The target is a YCII-related domain-containing protein from Actinomycetes, and the sequence shown may be just one domain of it.

Target sequence: MDDGAAHEPEEWVVLLHTPGPGVDGPIFGDPRFAHHRAFLQSMAERGWLVAAGPFGDAGAEGMTVLRVRGPGAAAEAKRLAEADQSVTQGLLTVRVRPWRVVSQAEPATS

The binder is a nanobody, with this starting sequence: EVQLVESGGGLVQAGGSLRLSCVASGILSFGDFMAWYRQPPGNERDWVATIIGGWAYYADSVKGRFTVSRDNAKNTLYLQMNSLEPEDTATYYCWDFDEKIWGQGTLVTVSS

Structure prediction before any mutation:
Amino acid sequence: MDDGAAHEPEEWVVLLHTPGPGVDGPIFGDPRFAHHRAFLQSMAERGWLVAAGPFGDAGAEGMTVLRVRGPGAAAEAKRLAEADQSVTQGLLTVRVRPWRVVSQAEPATS
Amino acid sequence: EVQLVESGGGLVQAGGSLRLSCVASGILSFGDFMAWYRQPPGNERDWVATIIGGWAYYADSVKGRFTVSRDNAKNTLYLQMNSLEPEDTATYYCWDFDEKIWGQGTLVTVSS
Repeated sequence: MDDGAAHEPEEWVVLLHTPGPGVDGPIFGDPRFAHHRAFLQSMAERGWLVAAGPFGDAGAEGMTVLRVRGPGAAAEAKRLAEADQSVTQGLLTVRVRPWRVVSQAEPATS
Repeated sequence: EVQLVESGGGLVQAGGSLRLSCVASGILSFGDFMAWYRQPPGNERDWVATIIGGWAYYADSVKGRFTVSRDNAKNTLYLQMNSLEPEDTATYYCWDFDEKIWGQGTLVTVSS
């Protein structure tokens, strides 16, 4: 009998956000951005959120890095990201990309 | 009970300055995403500025004249308004994106 519960590998998923089609106003001035905040909070509660924020060189574009584990977790992360009400209501467009991490450093300590 | 309370509004001549404050009560701390909006008389509420972590974003109409900032020790959000114009006349509201709550507003009147 195989008693080796597989050690489930971590999978990394990057979410790339841009303003939705037809959005010509400032993203950070739209109260619906609160929906995106709620999505990020739910990722943090699941233990999946690594980092999120806007790009410093582009207006309303941003990136979220998730690290997930378990069967179907990457597919579930994609589903949840596409169901973010900021996305379904057209404020943001999301592209969900699996990310193969080749190099990773230890966090700095002091 | 969580509430946001704006203060610092008043009557000021064009070219003058005011500093608005927004104090949270009942909240353990402000969230990382806070904003200022304003509602001119007879008009819809317009966005003024948002602070996200340590970064601030401004509506074009106030860029260079207004500065949003926060003091975490005092649980207070500020809006420094310089070079005020009559078009800045409005009731100013703060907004917390995480709690999804508005303050009651503080009136700013800029006379020519």

Residues are numbered sequentially along each chain, not by an antibody scheme. The site centres on a short helical stretch of the target, where Phe28, Gly29, Pro31, Phe33 and Ala34 form a largely nonpolar patch beside the positively charged Arg37. The nanobody meets it with its three CDR loops and its framework residues Tyr37 and Trp47. All structures and binding effects here come from computation, and none has been measured.

What does Lys100→Glu do? The binder's Lys100, in CDR3, rests against the target's Ala34.

Result: The modelled interaction gets stronger, and Glu100 is carried forward. It still touches Ala34, while the binder's Trp95 and Trp102 gain contact with the target's Pro31. A negative charge may suit the neighbourhood of the target's Arg37, though Glu100 makes no salt bridge to confirm that reading.

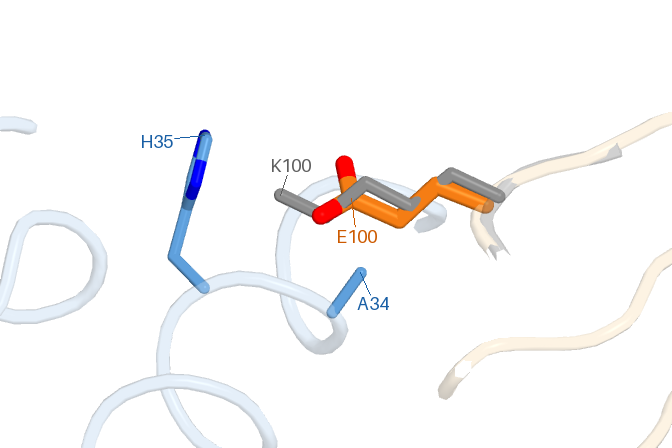
Lys100→Glu beside the target's Ala34 and His35, with the old side chain gray, the new one orange and target residues blue. Only one of the repeated predictions is pictured each time, with dashes for its possible hydrogen bonds; some don't hold up in repeat predictions, and the text doesn't count them.

How does Ile52→Leu fare? Ile52, in the binder's CDR2, lies against the target's Phe28, and the substitution moves the side chain's branch one carbon outward.

Result: The modelled interaction weakens, so Ile52 stays. Leucine keeps the contact with Phe28 and also reaches the target's Pro54, which leaves the loss unexplained by contacts.

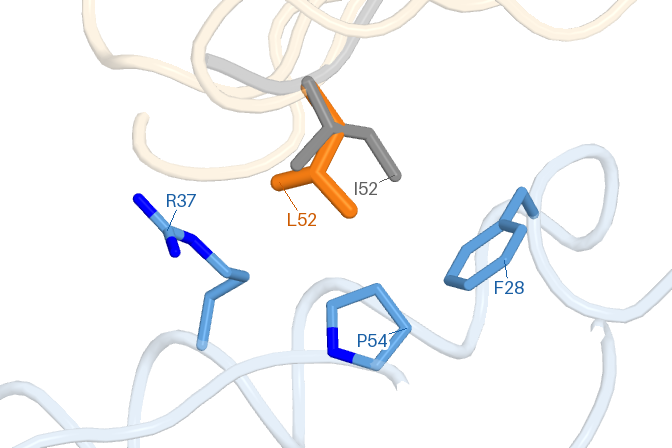
Ile52→Leu with the target's Phe28, Arg37 and Pro54.

What follows from adding a hydroxyl with Phe97→Tyr? This CDR3 ring nestles against the target's Pro31, Phe33 and Ala34.

Result: The modelled interaction gets much weaker, and Phe97 is kept. Tyrosine hydrogen-bonds to the backbone of the target's Phe28 but loses Pro31, as do the binder's Tyr37, Trp95 and Trp102. The hydroxyl probably fits awkwardly in this nonpolar spot.

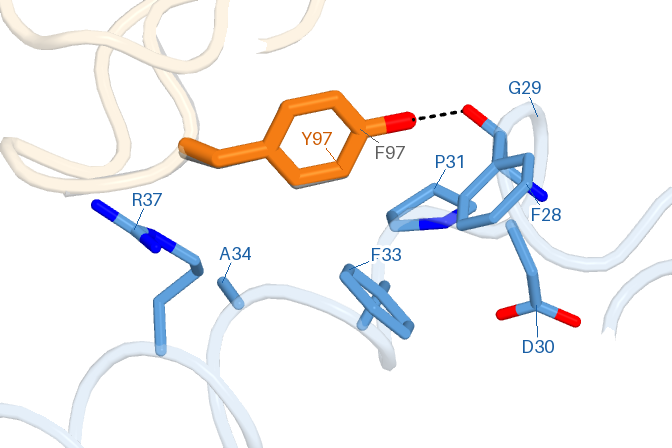
Phe97→Tyr among the target's Phe28, Pro31, Phe33 and Ala34.

What happens with Phe33→Met in the binder's CDR1? In the running best, this ring touches the target's Phe28, Phe33 and Arg37.

Result: A stronger modelled interaction brings Met33 into the running best. Methionine touches the same target residues, although the binder's Ile52 loses its contact with Phe28. A flexible nonpolar chain may settle among these side chains more easily than a rigid ring.

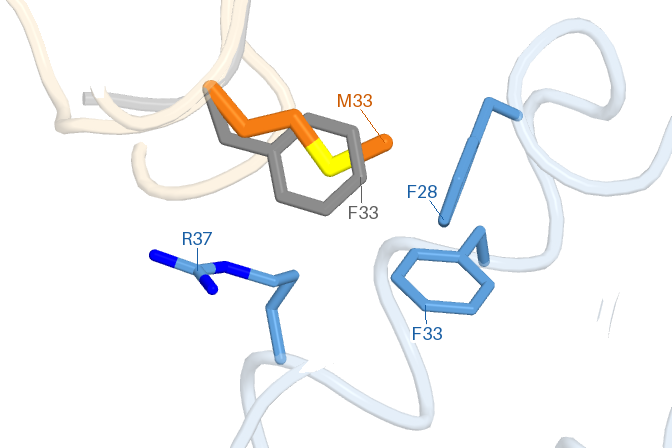
The binder's Phe33→Met with the target's Phe28, Phe33 and Arg37.

What about Tyr57→Trp? Tyr57, in the binder's CDR2, leans on the target's Phe28.

Result: The modelled interaction is essentially unchanged, and Tyr57 remains. Tryptophan holds on to Phe28 and extends to the target's Pro54. Either aromatic side chain appears to cover Phe28 adequately, with the extra reach adding little.

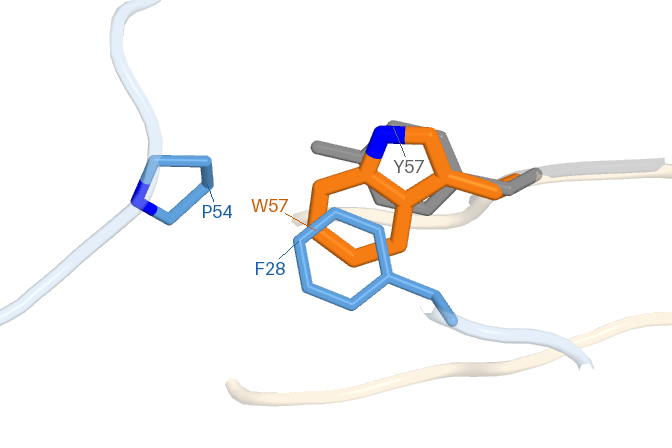
Tyr57→Trp near the target's Phe28 and Pro54.

How do Asp32→Glu, Met33→Trp, Ile52→Glu and Phe97→Trp work together? The binder's Asp32 and Ile52 only graze the target's Arg37. Met33 touches the target's Phe28, Phe33 and Arg37, and Phe97 meets its Pro31, Phe33 and Ala34.

Result: The modelled interaction becomes far weaker, with no reliable placement of the nanobody, and the set is dropped. Two tryptophans may overcrowd the centre of the interface, but no single substitution can be blamed.

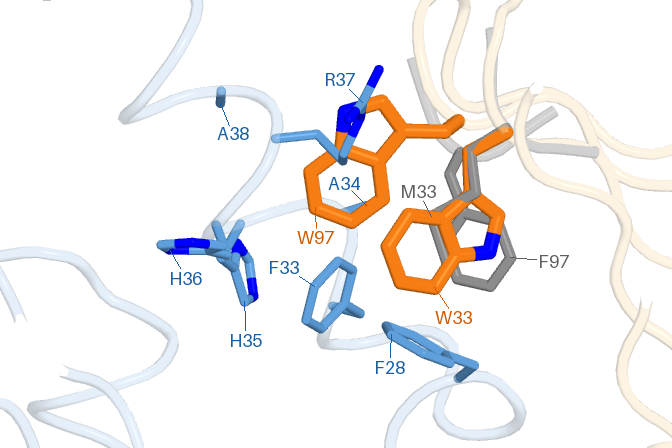
Phe97→Trp and Met33→Trp, overlaid on the earlier design's pose, near the target's Phe28, Phe33, Ala34 and Arg37.

What is the effect of Thr50→Met? Thr50, in the binder's CDR2, touches the target's Phe28 and hydrogen-bonds to its backbone.

Result: The modelled interaction weakens sharply, so Thr50 stays. No trustworthy binding position emerges. Methionine is longer and has no hydroxyl, so it probably both crowds the site and forfeits the hydrogen bond.

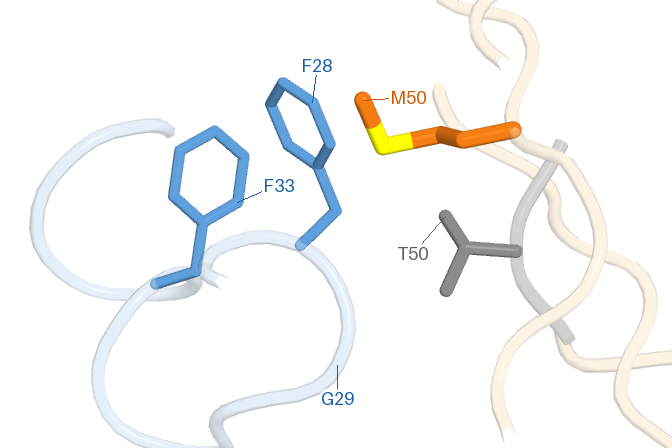
Thr50→Met near the target's Phe28, Gly29 and Phe33.

How does Phe97→Tyr behave now that the binder has Met33? Phe97 still sits against the target's Pro31, Phe33 and Ala34.

Result: The modelled interaction gets weaker, though less severely than before, and Phe97 is retained. This time tyrosine keeps those contacts while hydrogen-bonding to the target's Phe28 backbone. Preserving Pro31 may soften the loss, but the new bond apparently does not repay the cost of fitting in a polar group.

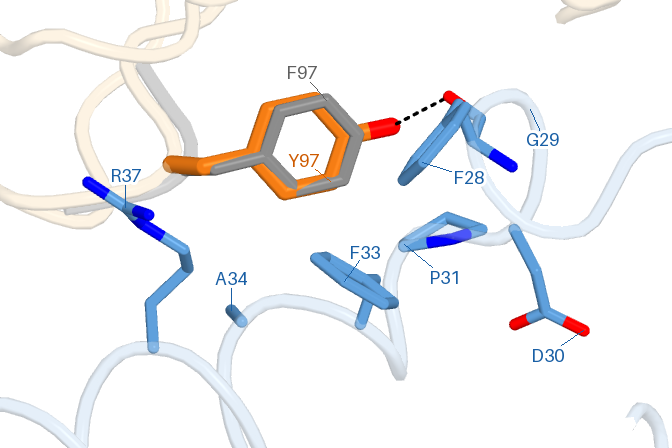
Phe97→Tyr in the Met33 design, with the target's Phe28, Pro31, Phe33 and Ala34.

And what does Phe97→Leu do? It replaces the binder's ring against the target's Pro31, Phe33 and Ala34 with a smaller nonpolar group.

Result: A much weaker modelled interaction leaves Phe97 in place. Leucine reaches the target's Phe33 and Ala34 but not Pro31. The binder's Tyr37 and Trp95 also lose Pro31, and Glu100 loses Ala34. Hydrophobicity alone seems insufficient, and the ring's size and flat shape probably support the surrounding packing.

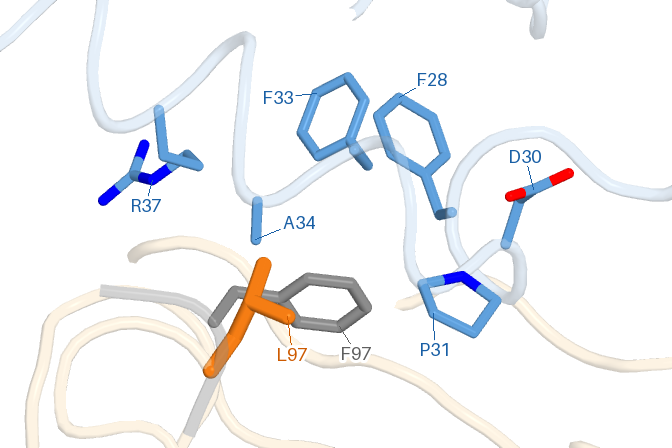
Phe97→Leu with the target's Pro31, Phe33 and Ala34.

What comes of combining Tyr57→Thr, Phe97→Gln, Asp98→Glu and Glu100→Leu? The binder's Tyr57 covers the target's Phe28, and Phe97 its Pro31, Phe33 and Ala34. Asp98, in CDR3, forms a salt bridge with the target's Arg37, and Glu100 touches Ala34.

Result: The modelled interaction is far weaker, and none of these is kept. The nanobody cannot be placed with confidence. Removing two aromatic rings from a nonpolar patch is a plausible cause, though the individual effects cannot be separated.

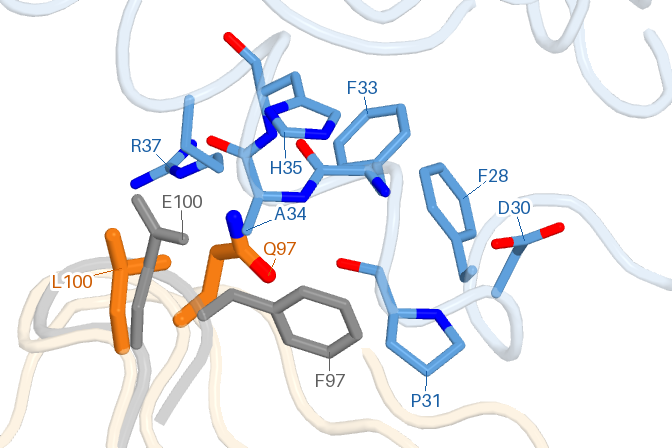
Phe97→Gln and Glu100→Leu, overlaid on the earlier design's pose, near the target's Pro31, Phe33, Ala34 and Arg37.

What do Asp32→Asn, Ile52→Leu, Ala56→Thr and Glu99→Arg do as a group? The binder's Asp32 and Ile52 just brush the target's Arg37, while Ala56 and Glu99 have no consistent contact with the target.

Result: The modelled interaction strengthens, and all four enter the running best. Leu52 meets the target's Pro54, Asn32 still only brushes Arg37, and Thr56 and Arg99 make no lasting contact. The backbones of the binder's Gly31 and Asp98 gain hydrogen bonds to the target's Arg37 and Gln41, respectively, suggesting that the loops settle differently. No one substitution can take the credit, especially as Leu52 alone was unfavorable in an earlier design.

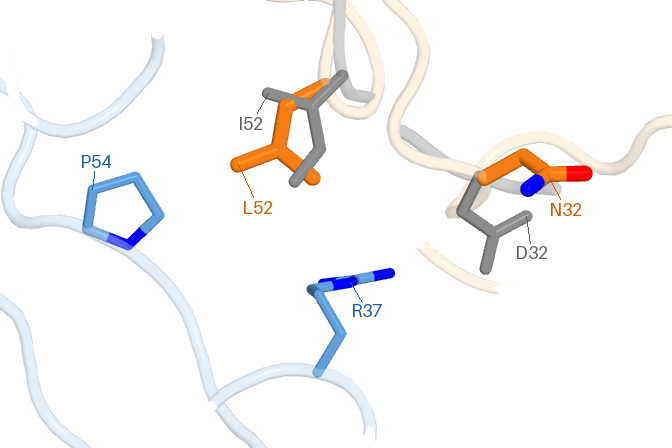
Ile52→Leu and Asp32→Asn with the target's Arg37 and Pro54.

Where does Leu52→Asn lead? The binder's Leu52 lies against the target's Pro54, and asparagine is similar in shape but polar.

Result: The modelled interaction weakens greatly, and Leu52 stays. No dependable arrangement of the complex is found. An amide is probably a poor partner for proline's hydrocarbon ring, suggesting that this position needs to be nonpolar.

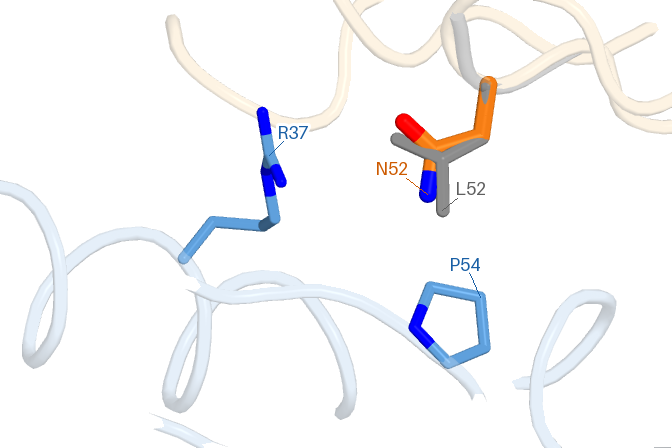
Leu52→Asn, overlaid on the earlier design's pose, beside the target's Arg37 and Pro54.

How does the set Thr50→Arg, Tyr57→Lys, Phe97→Tyr and Asp98→Arg fare? The binder's Thr50 and Tyr57 engage the target's Phe28, and Phe97 meets its Pro31, Phe33 and Ala34. Asp98 pairs with the target's Arg37 and hydrogen-bonds through its backbone to Gln41.

Result: The modelled interaction gets far weaker, leaving the nanobody's position uncertain and the running best as it was. Positive charges aimed at a nonpolar patch and at an arginine are likely liabilities, as is Tyr97, but their shares are unknown.

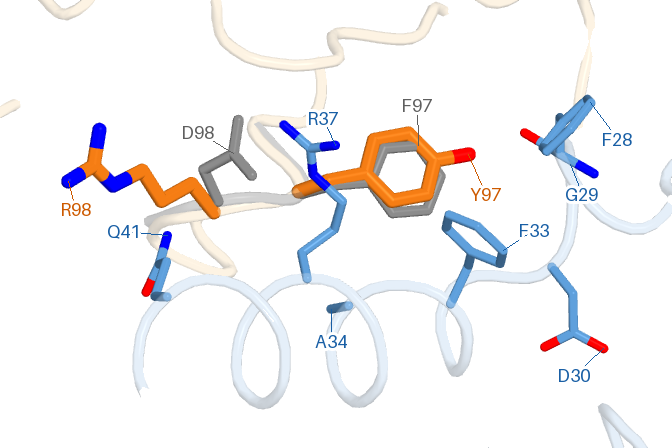
Phe97→Tyr and Asp98→Arg, overlaid on the earlier design's pose, near the target's Phe28, Phe33, Arg37 and Gln41.

What does Thr50→Arg do by itself? The binder's threonine sits against the target's Phe28, hydrogen-bonded to its backbone.

Result: Here too the modelled interaction is much weaker, with no credible placement, and Thr50 is kept. Arginine can donate hydrogen bonds, yet it fares poorly just as methionine did. The likely common problem is a long side chain in a space suited to a short one.

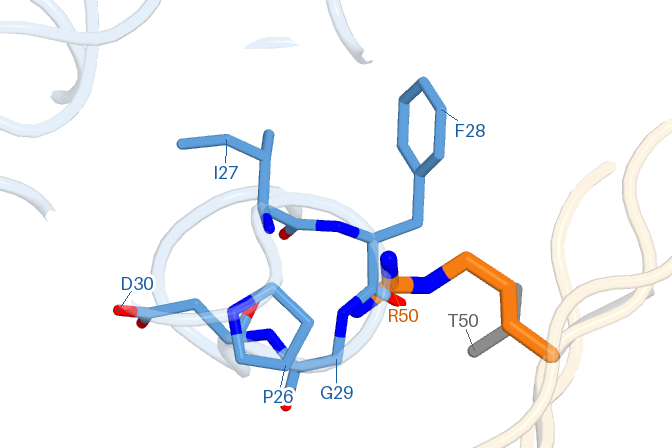
Thr50→Arg, overlaid on the earlier design's pose, near the target's Pro26, Phe28 and Gly29.

What happens with Tyr57→Asp? The binder's ring against the target's Phe28 gives way to a short, charged side chain.

Result: The modelled interaction gets weaker, so Tyr57 remains. Aspartate hardly reaches Phe28. The binder's Trp55 picks up Phe28 and Trp102 gains Pro31, but Leu52 loses Pro54 and Asp98 loses its bond to Gln41. Since tryptophan was tolerated at position 57, a broad aromatic surface seems to be what counts.

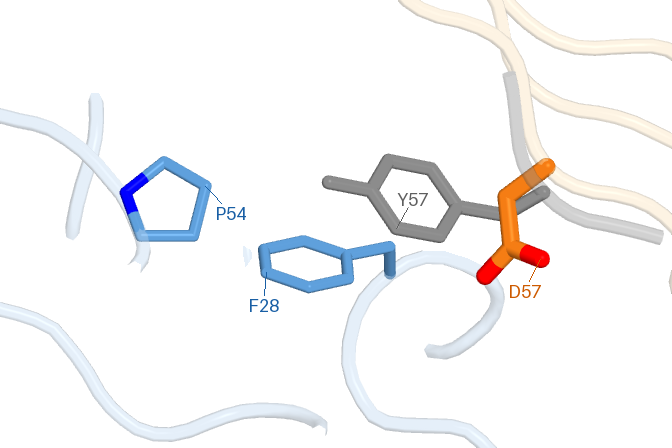
Tyr57→Asp with the target's Phe28 and Pro54.

What is the effect of Asp98→Trp? The binder's Asp98 holds the salt bridge to the target's Arg37 and a backbone hydrogen bond to Gln41.

Result: The modelled interaction weakens, and Asp98 is retained. The nanobody shifts, with tryptophan touching the target's Leu40, Gln41, Ala44 and Leu49 and keeping the backbone bond. The binder's Phe97 and Glu100 now reach Arg37, and Trp55 reaches the target's Gly56. However, the salt bridge is gone, the binder's Gly31 and Met33 lose Arg37, and its Tyr37 loses a hydrogen bond to the target's Gly29 backbone. The new packing apparently cannot replace those anchors.

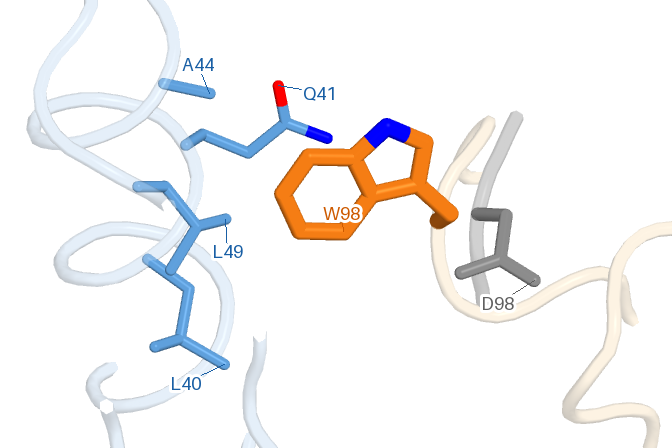
Asp98→Trp, with the old binder overlaid on the new pose, beside the target's Leu40, Gln41, Ala44 and Leu49.

The best design overall carries Asp32→Asn, Phe33→Met, Ile52→Leu, Ala56→Thr, Glu99→Arg and Lys100→Glu. Its modelled interaction is far stronger than the starting design's, and its interface is predicted with confidence.

Final sequence: EVQLVESGGGLVQAGGSLRLSCVASGILSFGNMMAWYRQPPGNERDWVATILGGWTYYADSVKGRFTVSRDNAKNTLYLQMNSLEPEDTATYYCWDFDREIWGQGTLVTVSS

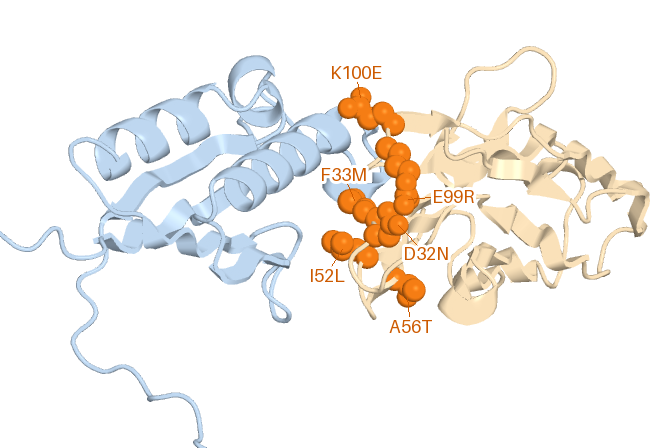
The whole final complex, with the target pale blue, the binder pale orange and side chains that differ from the start as orange spheres.

So what does this target want from a binder? The predictions favor close nonpolar cover of its helical patch, secured by well-placed polar bonds. On the binder, that means phenylalanine at 97 against the target's Pro31, Phe33 and Ala34. Around the target's Phe28, it means a short, hydrogen-bonding threonine at 50, a flexible methionine at 33 and an aromatic ring at 57. The binder also does best with a nonpolar residue at 52 near the target's Pro54, aspartate at 98 to pair with the target's Arg37, and glutamate rather than lysine at 100. Framework Tyr37 and Trp47 cover the target's Pro26 to Pro31 stretch, though neither was varied.

The predictions argue against long side chains at binder position 50, tyrosine or leucine at 97, asparagine at 52, aspartate at 57, and trading the salt bridge at 98 for bulk. An added contact or hydrogen bond is not enough by itself to strengthen the modelled interaction.